# Varying a minibinder against an NAD(P)H-flavin oxidoreductase

A tryptophan on one of the target's strands marks this binding site, which also includes aliphatic strand residues, a short helix and a proline-rich tail. The target is an NAD(P)H-flavin oxidoreductase containing an FMN-binding domain, from an unclassified Bradyrhizobium.

Target sequence: MSVITVGRGDEITGMTVSSLSSLSVDPPSVIVSLNRNASSWPILQRERVFGANLLAADQIDVAERFAGKGGLKGAERFAGAEWRRHVTGVPLLAGALAALDCEVEEIIERHSHGIVIGRVVHVEVAPQAAALAYWHGGYVPVDREDDLARLAALSVPDPRLPPKR

Starting minibinder, 90 residues: SRAEEAAERIIARLRQGLPANDDEGYAIFLTGSPEEMRELVRLLLRELRRIITEEMPRSPNPAKAVLVAINLRNFLRQITEEEWARYYNQ

Co-folded model of the target and the binder:
């Protein structure tokens, strides 16, 4: 999961998304689908910059707050974590696996959503952090080789066992 | 091994921003046994770990490495979801 952040001044908000993808490696670009009814949408359209924050393992609480847990809205969602501003002025999550500073290249509105293409203009990466992968709805450590073997075994079903319903 | 060859092909393509599939590499991936698929997933996870823990923090310009990591993570999610879908449809 990732957190999209918007706003350069006091009017800041953001939302947790699962739709963040790479569009291009060179030049670095991302693509994300956002609900046009979200409070983030008018800010994104006006400012044409956003942050894309790939969460670290110890940042699950950030994902929950930006999904609206506890009824949190707007700037309230930023509490409990450290945020820094870089090139675009949008808050980027300190300690994220990667925090991408993006300029909107194009928006394509369809139905209830907008497809947003962003050029990556700055990146912050957590130094020397133990990596966690978001995998099958959970975060799992990938620091050791036996962690990788365990995750691989969970990711591919054993056809000799009955499916769980 | 088939899994090692498939992993090398997939990684090379994702690093160039290309789709993971080509005729030969993707066919190996789609027709492999569960054991071969687990080995492929393990090798791709190892590369993802290497990118996150070594390449991204050591690069003076990590944007490309981050996008490769996103590509690899999304490919891994897609293939594991497809494997589970096949399993439930048996």
């Amino acid at each position: 999961m990732s957190v999209i952040t918007v706003g350069r001044g006091d009017e800041i908000t953001g939302m947790t998304v699962s739709s963040l993808s790479s569009l291009s490696v060179d030049p670095p670009s991302v693509i994300v689908s956002l609900n046009r009814n979200a409070s983030s949408w008018p800010i994104l359209q006006r400012e044409r910059v956003f942050g894309a924050n790939l969460l670290a393992a110890d940042q699950i609480d950030v994902a929950e707050r930006f999904a609206g847990k506890g009824g949190l809205k707007g700037a309230e969602r930023f509490a409990g974590a450290e945020w820094r501003r870089h090139v675009t002025g949008v808050p980027l999550l300190a300690g994220a696996l990667a925090a991408l500073d993006c300029e909107v290249e194009e928006i394509i509105e369809r139905h209830s959503h907008g497809i947003v293409i962003g050029r990556v203009v700055h990146v912050e990466v957590a130094p020397q952090a133990a990596a966690l992968a978001y995998w099958h709805g959970g975060y799992v450590p990938v620091d050791r080789e036996d962690d990788l073997a365990r995750l691989a075994a969970l990711s591919v079903p054993d056809p000799r066992l009955p499916p769980k319903r | 091994s088939r899994a090692e060859e498939a992993a090398e092909r997939i990684i090379a393509r994702l690093r160039q921003g290309l789709p993971a599939n080509d005729d030969e590499g993707y066919a190996i991936f789609l027709t492999g046994s569960p054991e071969e698929m687990r080995e492929l997933v393990r090798l791709l996870l190892r590369e993802l770990r290497r990118i996150i823990t070594e390449e991204m923090p050591r690069s003076p310009n990590p944007a490309k490495a981050v996008l490769v990591a996103i590509n690899l993570r999304n490919f891994l999610r897609q293939i594991t979801e497809e494997e589970w879908a096949r399993y439930y449809n048996q």

That tryptophan, target W135, meets binder L45 on helix 3 and binder L76 and T80 on helix 4. Each trial changes the binder and is compared with the running best, initially the starting design. All structures here are computer models, and the effects on binding are predicted from them rather than measured.

## Trial 1: R77->Q

Q: Binder R77, on helix 4, only grazes target S18. What does glutamine do here?

A: Predicted binding is about the same, and the starting design stays. Q77 brushes target Y134, so neither side chain appears to contribute much in this setting.

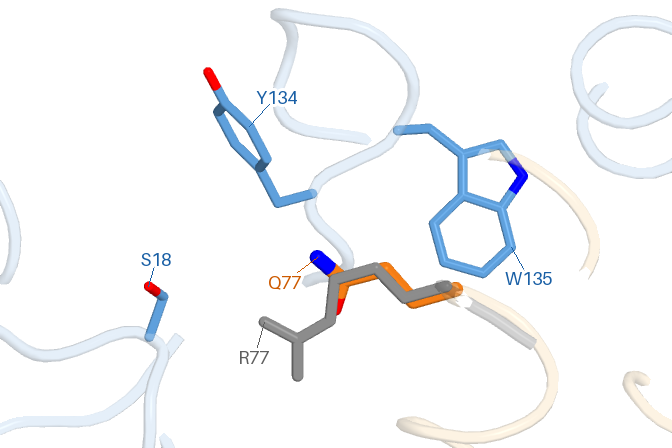
R77->Q near target S18, Y134 and W135, with the old side chain gray, the new one orange and target residues blue. Here and below, any dashes link polar atoms that lie close in one sampled model; the text counts only contacts that most of the models share.

## Trial 2: R38->L and Y87->E

Q: R38, on helix 3, rests against target A153 and V156, hydrogen-bonding to the latter's backbone. Y87, on helix 4, lies against target P157, P159 and P163 and bonds to the L161 and P162 backbone. How do leucine and glutamate compare?

A: The pair scores below the running best and is dropped. L38 has no lasting contact, and E87 keeps only target P157. Both changes probably loosen the hold on the tail, though their shares cannot be separated.

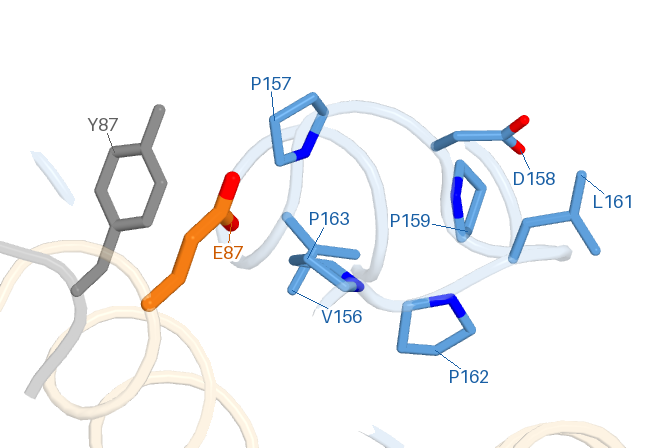
Y87->E beside the target tail, including P157, P159 and P163.

## Trial 3: A63->I and V66->M

Q: On helix 4, A63 touches target P28, and V66 sits against target A98 and L100. What happens when both grow larger?

A: Predicted binding is far weaker, so neither is kept. I63 adds target V120, H122 and V123, while M66 trades L100 for L97. Binder I52 and P62 lose target A131 and V125 respectively, suggesting that the bulk disturbs a close fit against the strands.

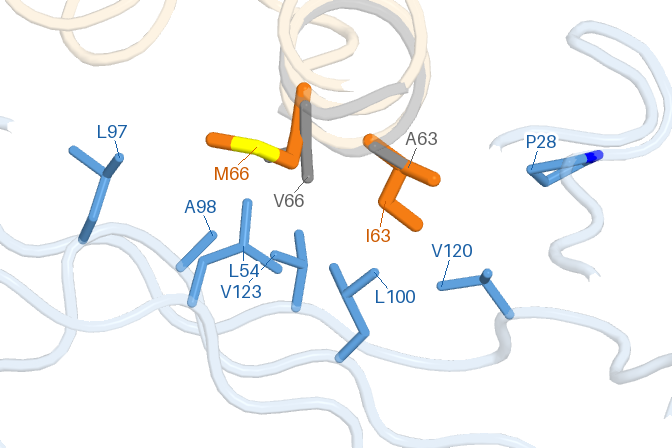
A63->I and V66->M among target P28, L97, A98, L100, V120 and V123.

## Trial 4: L14->K and T53->S

Q: L14, on helix 1, skims target V25, and T53, on helix 3, skims target A129. Do lysine and serine make a difference?

A: The variant scores about level with the running best, which stays. K14 still skims target V25, and S53 has no regular partner. Both positions seem peripheral.

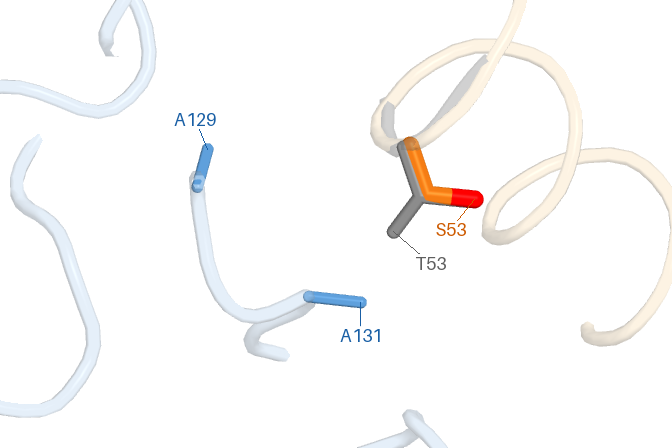
T53->S near target A129 and A131.

## Trial 5: P34->T and R42->L

Q: On helix 3, P34 lies against target P159, while R42 forms a salt bridge with target E145 and touches L148 and A149. What follows from threonine and leucine?

A: Predicted binding is stronger, and this becomes the running best. T34 lightly brushes target V156 through P159, L42 rests on target L148, and binder L45 and E83 gain target A152 and V156 respectively. Leucine may suit the nonpolar face of the target helix, or removing proline may let helix 3 settle; neither change is tested alone.

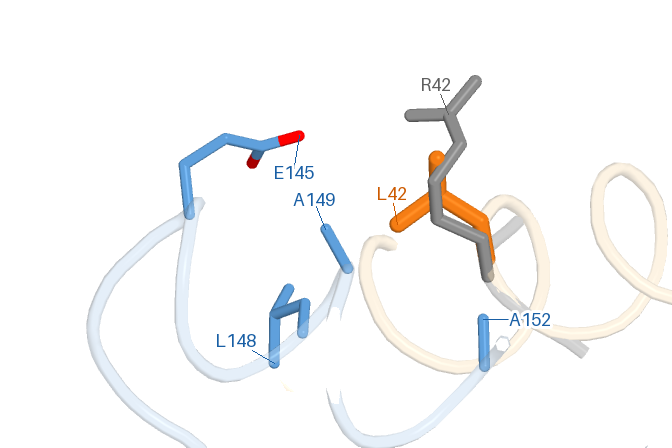
R42->L facing target E145, L148, A149 and A152.

## Trial 6: Q90->H

Q: Q90, in the loop ending the binder, hardly reaches target P159. How does histidine fare?

A: Predicted binding is essentially unchanged, and Q90 stays. H90 finds no consistent partner, as might be expected at a loose chain end.

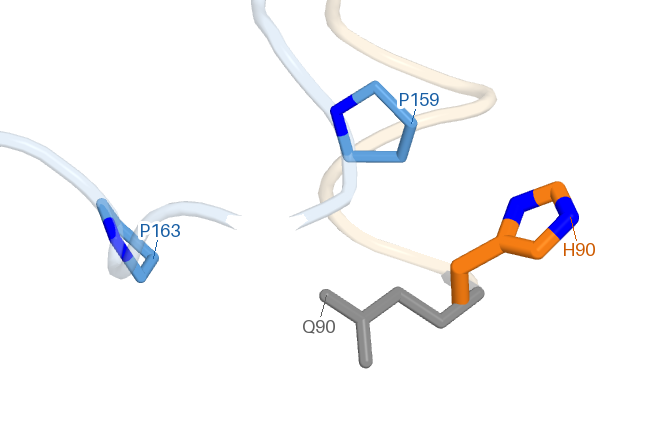
Q90->H near target P159 and P163.

## Trial 7: P62->K and K64->E

Q: On helix 4, P62 contacts target V123 and V125, while K64 touches target V25 and makes a salt bridge with D26. What comes of lysine at 62 and glutamate at 64?

A: The two designs score about equally, so the running best stands. K62 keeps target V125, and E64 keeps V25 but sits near the like charge of D26. The salt bridge seems dispensable, although new hydrogen bonds from binder N74 and R77 may compensate.

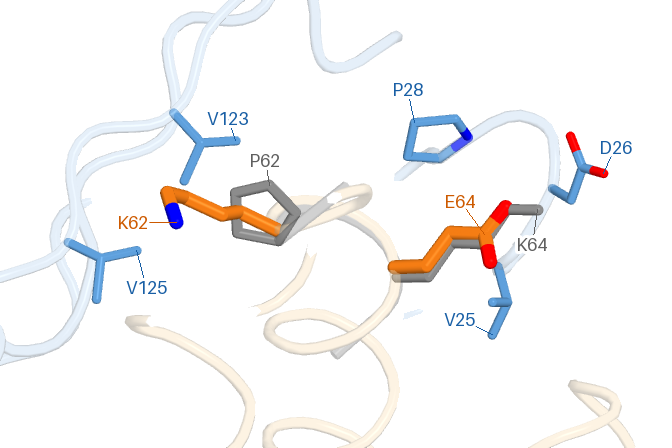
P62->K and K64->E with target V25, D26, V123 and V125.

## Trial 8: W84->S

Q: W84, on helix 4, presses against target H136 and P157 and hydrogen-bonds to the L154 backbone. What is the effect of serine?

A: It scores below the running best and is set aside. S84 only grazes target H136, and binder L76 and T80 lose their respective contact with target W135 and bond to S155. The large ring probably supports the surrounding interface too.

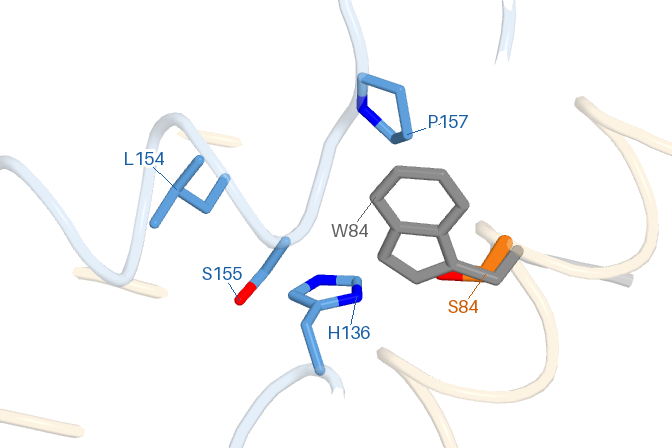
W84->S beside target H136, L154, S155 and P157.

## Trial 9: R15->H and V66->F

Q: R15, on helix 1, just reaches target V25, and V66 contacts target A98 and L100. Where do histidine and phenylalanine leave the design?

A: Predicted binding is weaker, and both are discarded. H15 loses touch with the target. F66 adds target V123 and V125, but binder I70 loses target S21 and L54, and binder I52 loses L97. As in trial 3, bulk at 66 may displace its neighbours, though neither trial isolates it.

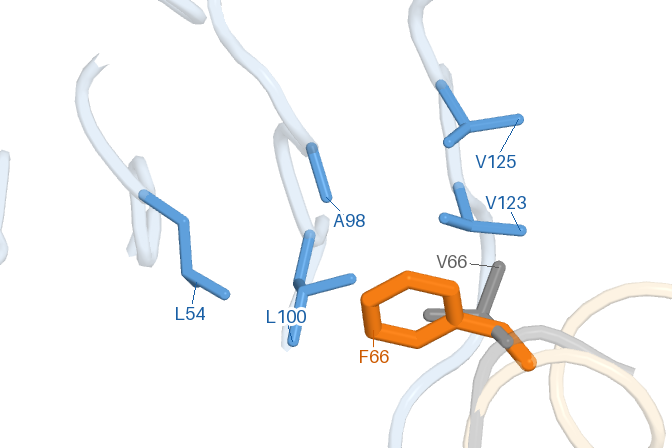
V66->F among target L54, A98, L100, V123 and V125.

## Trial 10: L45->V and Y87->F

Q: L45, on helix 3, now contacts target L148, L151 and A152. Y87 lies along the target's tail prolines and bonds to the L161 and P162 backbone. What do valine and phenylalanine bring?

A: Together they score below the running best, which is retained. V45 exchanges target A152 for V142. F87 touches target P157, P162 and P163 but makes neither backbone bond. The missing hydroxyl is a plausible cause, as is valine's shorter reach.

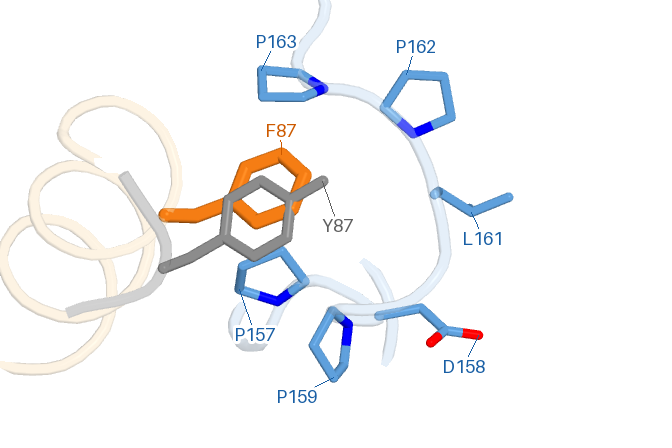
Y87->F alongside target P157, P159, L161, P162 and P163.

## Trial 11: W84->F

Q: W84 engages target H136, P157 and the L154 backbone. How does a different aromatic ring perform?

A: With phenylalanine, predicted binding is weaker, so W84 remains. F84 holds only target H136. Taken with serine, this suggests that tryptophan's size and its hydrogen-bonding ring NH matter beyond aromatic character alone.

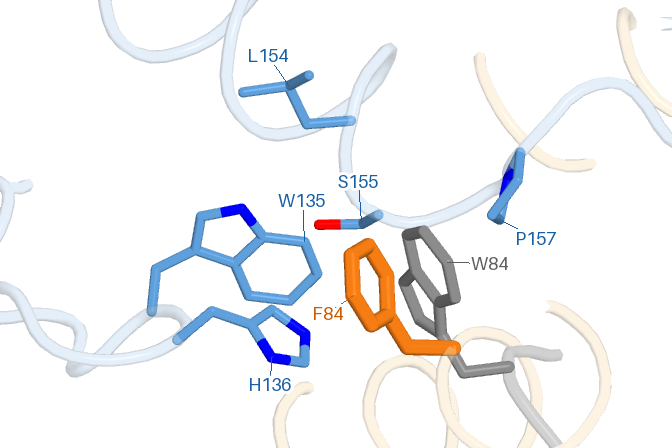
W84->F near target W135, H136, L154 and P157.

## Trial 12: R49->N

Q: R49, on helix 3, touches target D143 and L148, bonds to the D143 backbone and pairs with E145. What does asparagine do in its place?

A: The change scores below the running best and is not kept. N49 only brushes target V142, D143 and L148. It lacks the charge for the salt bridge and is probably too short for the backbone bond.

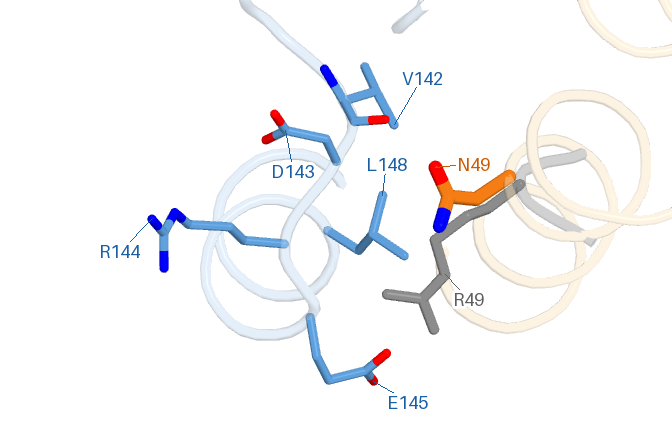
R49->N facing target V142, D143, E145 and L148.

## Trial 13: R46->P and K64->N

Q: R46, on helix 3, forms a salt bridge with target E145, while K64 touches target V25 and pairs with D26. What results from proline and asparagine?

A: Weaker predicted binding rules this pair out. P46 merely grazes target L148, and N64 grazes V25. Binder M37, R38 and L42 also lose packing. Since trial 7 tolerates replacing K64, the likelier cause is proline distorting helix 3.

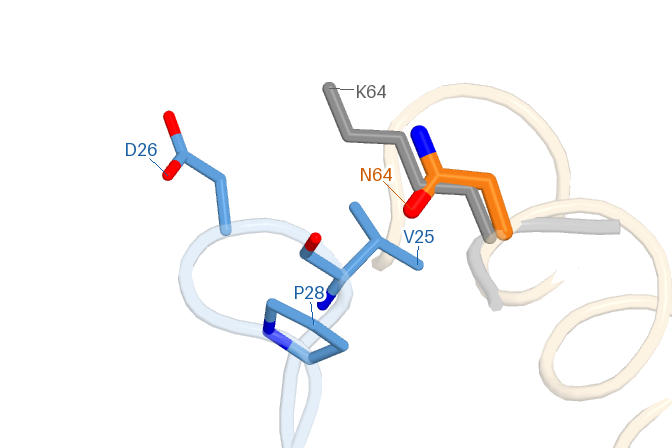
K64->N beside target V25, D26 and P28.

## Trial 14: R77->Q

Q: R77 still only skims target S18. What does glutamine do in a binder carrying T34 and L42?

A: It scores above the running best and is carried forward. Q77 settles against target W135, and binder N74 gains a hydrogen bond to target S21, while binder N71 loses its bond to S22. The same change is neutral in trial 1, so its value may depend on whether the rest of the binder lets it reach W135.

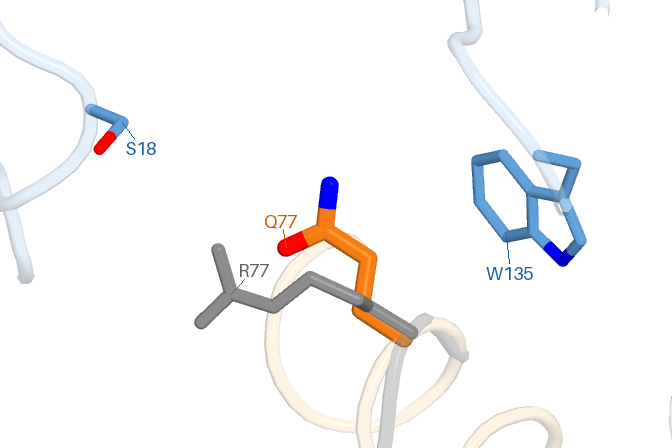
R77->Q with target S18 and W135.

## Trial 15: E83->Q

Q: E83, on helix 4, leans on target V156. What happens when its acid becomes an amide?

A: Predicted binding is stronger, and Q83 joins the running best. It keeps the same partner, while binder N71 and Y88 gain hydrogen bonds to target S22 and the K164 backbone respectively. A neutral group is plausibly easier to place against valine than a charged one.

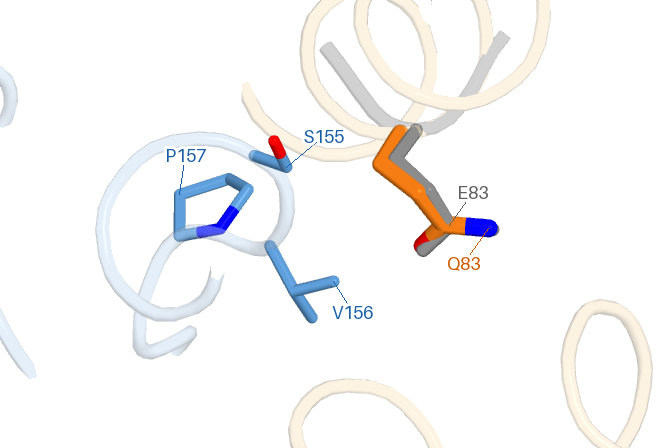
E83->Q beside target S155, V156 and P157.

## Trial 16: T34->W and L40->A

Q: On helix 3, T34 lightly touches target V156, P157 and P159, and L40 has no stable target contact. How do tryptophan and alanine compare?

A: This variant scores above the running best and replaces it. W34 lies against target D158, P159 and R160, while A40 stays off the target. The broad ring covering the tail is the likelier contributor, though an effect of A40 cannot be excluded.

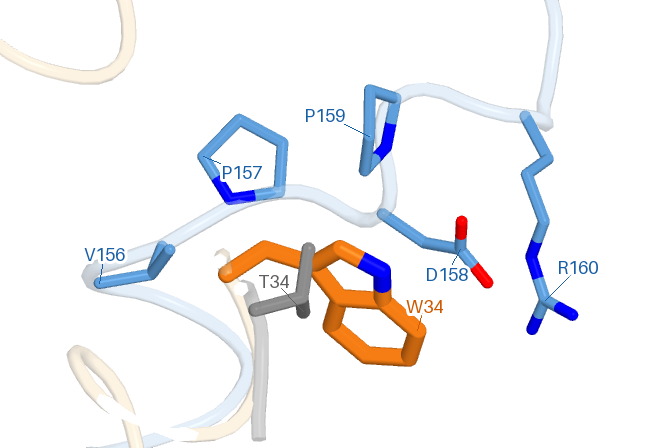
T34->W next to target V156 through R160.

## Trial 17: W34->R and I52->V

Q: W34 covers target D158, P159 and R160, and I52, further along helix 3, contacts target L97. What about arginine and valine?

A: Predicted binding is weaker, and neither is adopted. R34 bonds to the backbone of target V156 and P157 but gives up P159 and R160, and binder R38 loses its own bond to V156. V52 keeps target L97. The two arginines may compete for one stretch of backbone, though valine could also contribute.

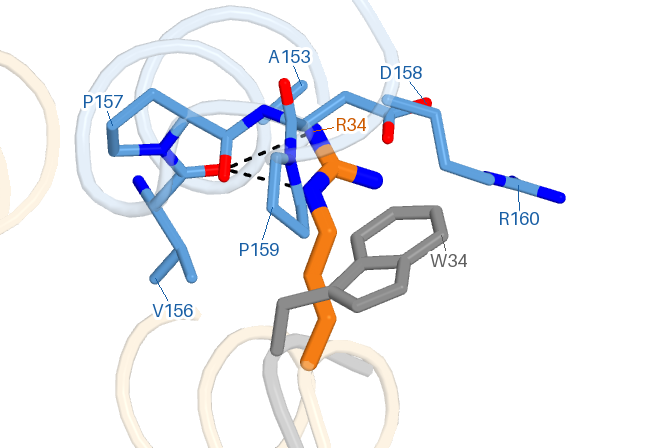
W34->R near target A153 and V156 through R160.

## The overall best design

The design from trial 16 scores far above the start. It carries P34->W, L40->A, R42->L, R77->Q and E83->Q.

Final sequence: SRAEEAAERIIARLRQGLPANDDEGYAIFLTGSWEEMREAVLLLLRELRRIITEEMPRSPNPAKAVLVAINLRNFLQQITEEQWARYYNQ

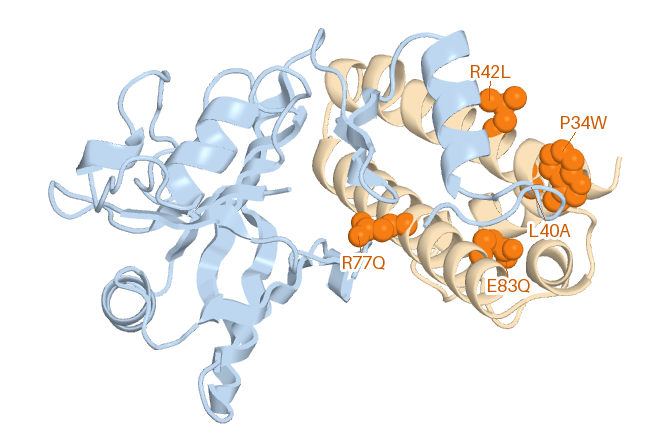
The final complex, with the target pale blue, the binder pale orange and side chains that differ from the start as orange spheres.

## What this target wants from a binder

Along the target's proline-rich tail, the predictions favor large aromatic side chains, some also bonding to the backbone. Binder W84 has the most direct support, while the case for Y87 and W34 comes from paired changes. Binder R38 adds a backbone bond there. Neutral glutamine is favored at 83, against target V156, and at 77 when it reaches target W135.

Around the target helix, the favored design sets binder L42 and L45 against target L148, with R46 and the long, charged R49 reaching target E145. Against the strands, compact A63 and V66 appear to let binder I52 and I70 stay seated.

The predictions disfavor shrinking binder W84 or R49. Less certainly, they also argue against bulk at 63 and 66, proline at 46 and losing the hydroxyl of Y87. New contacts at one position seem to help only when the neighbouring fit survives.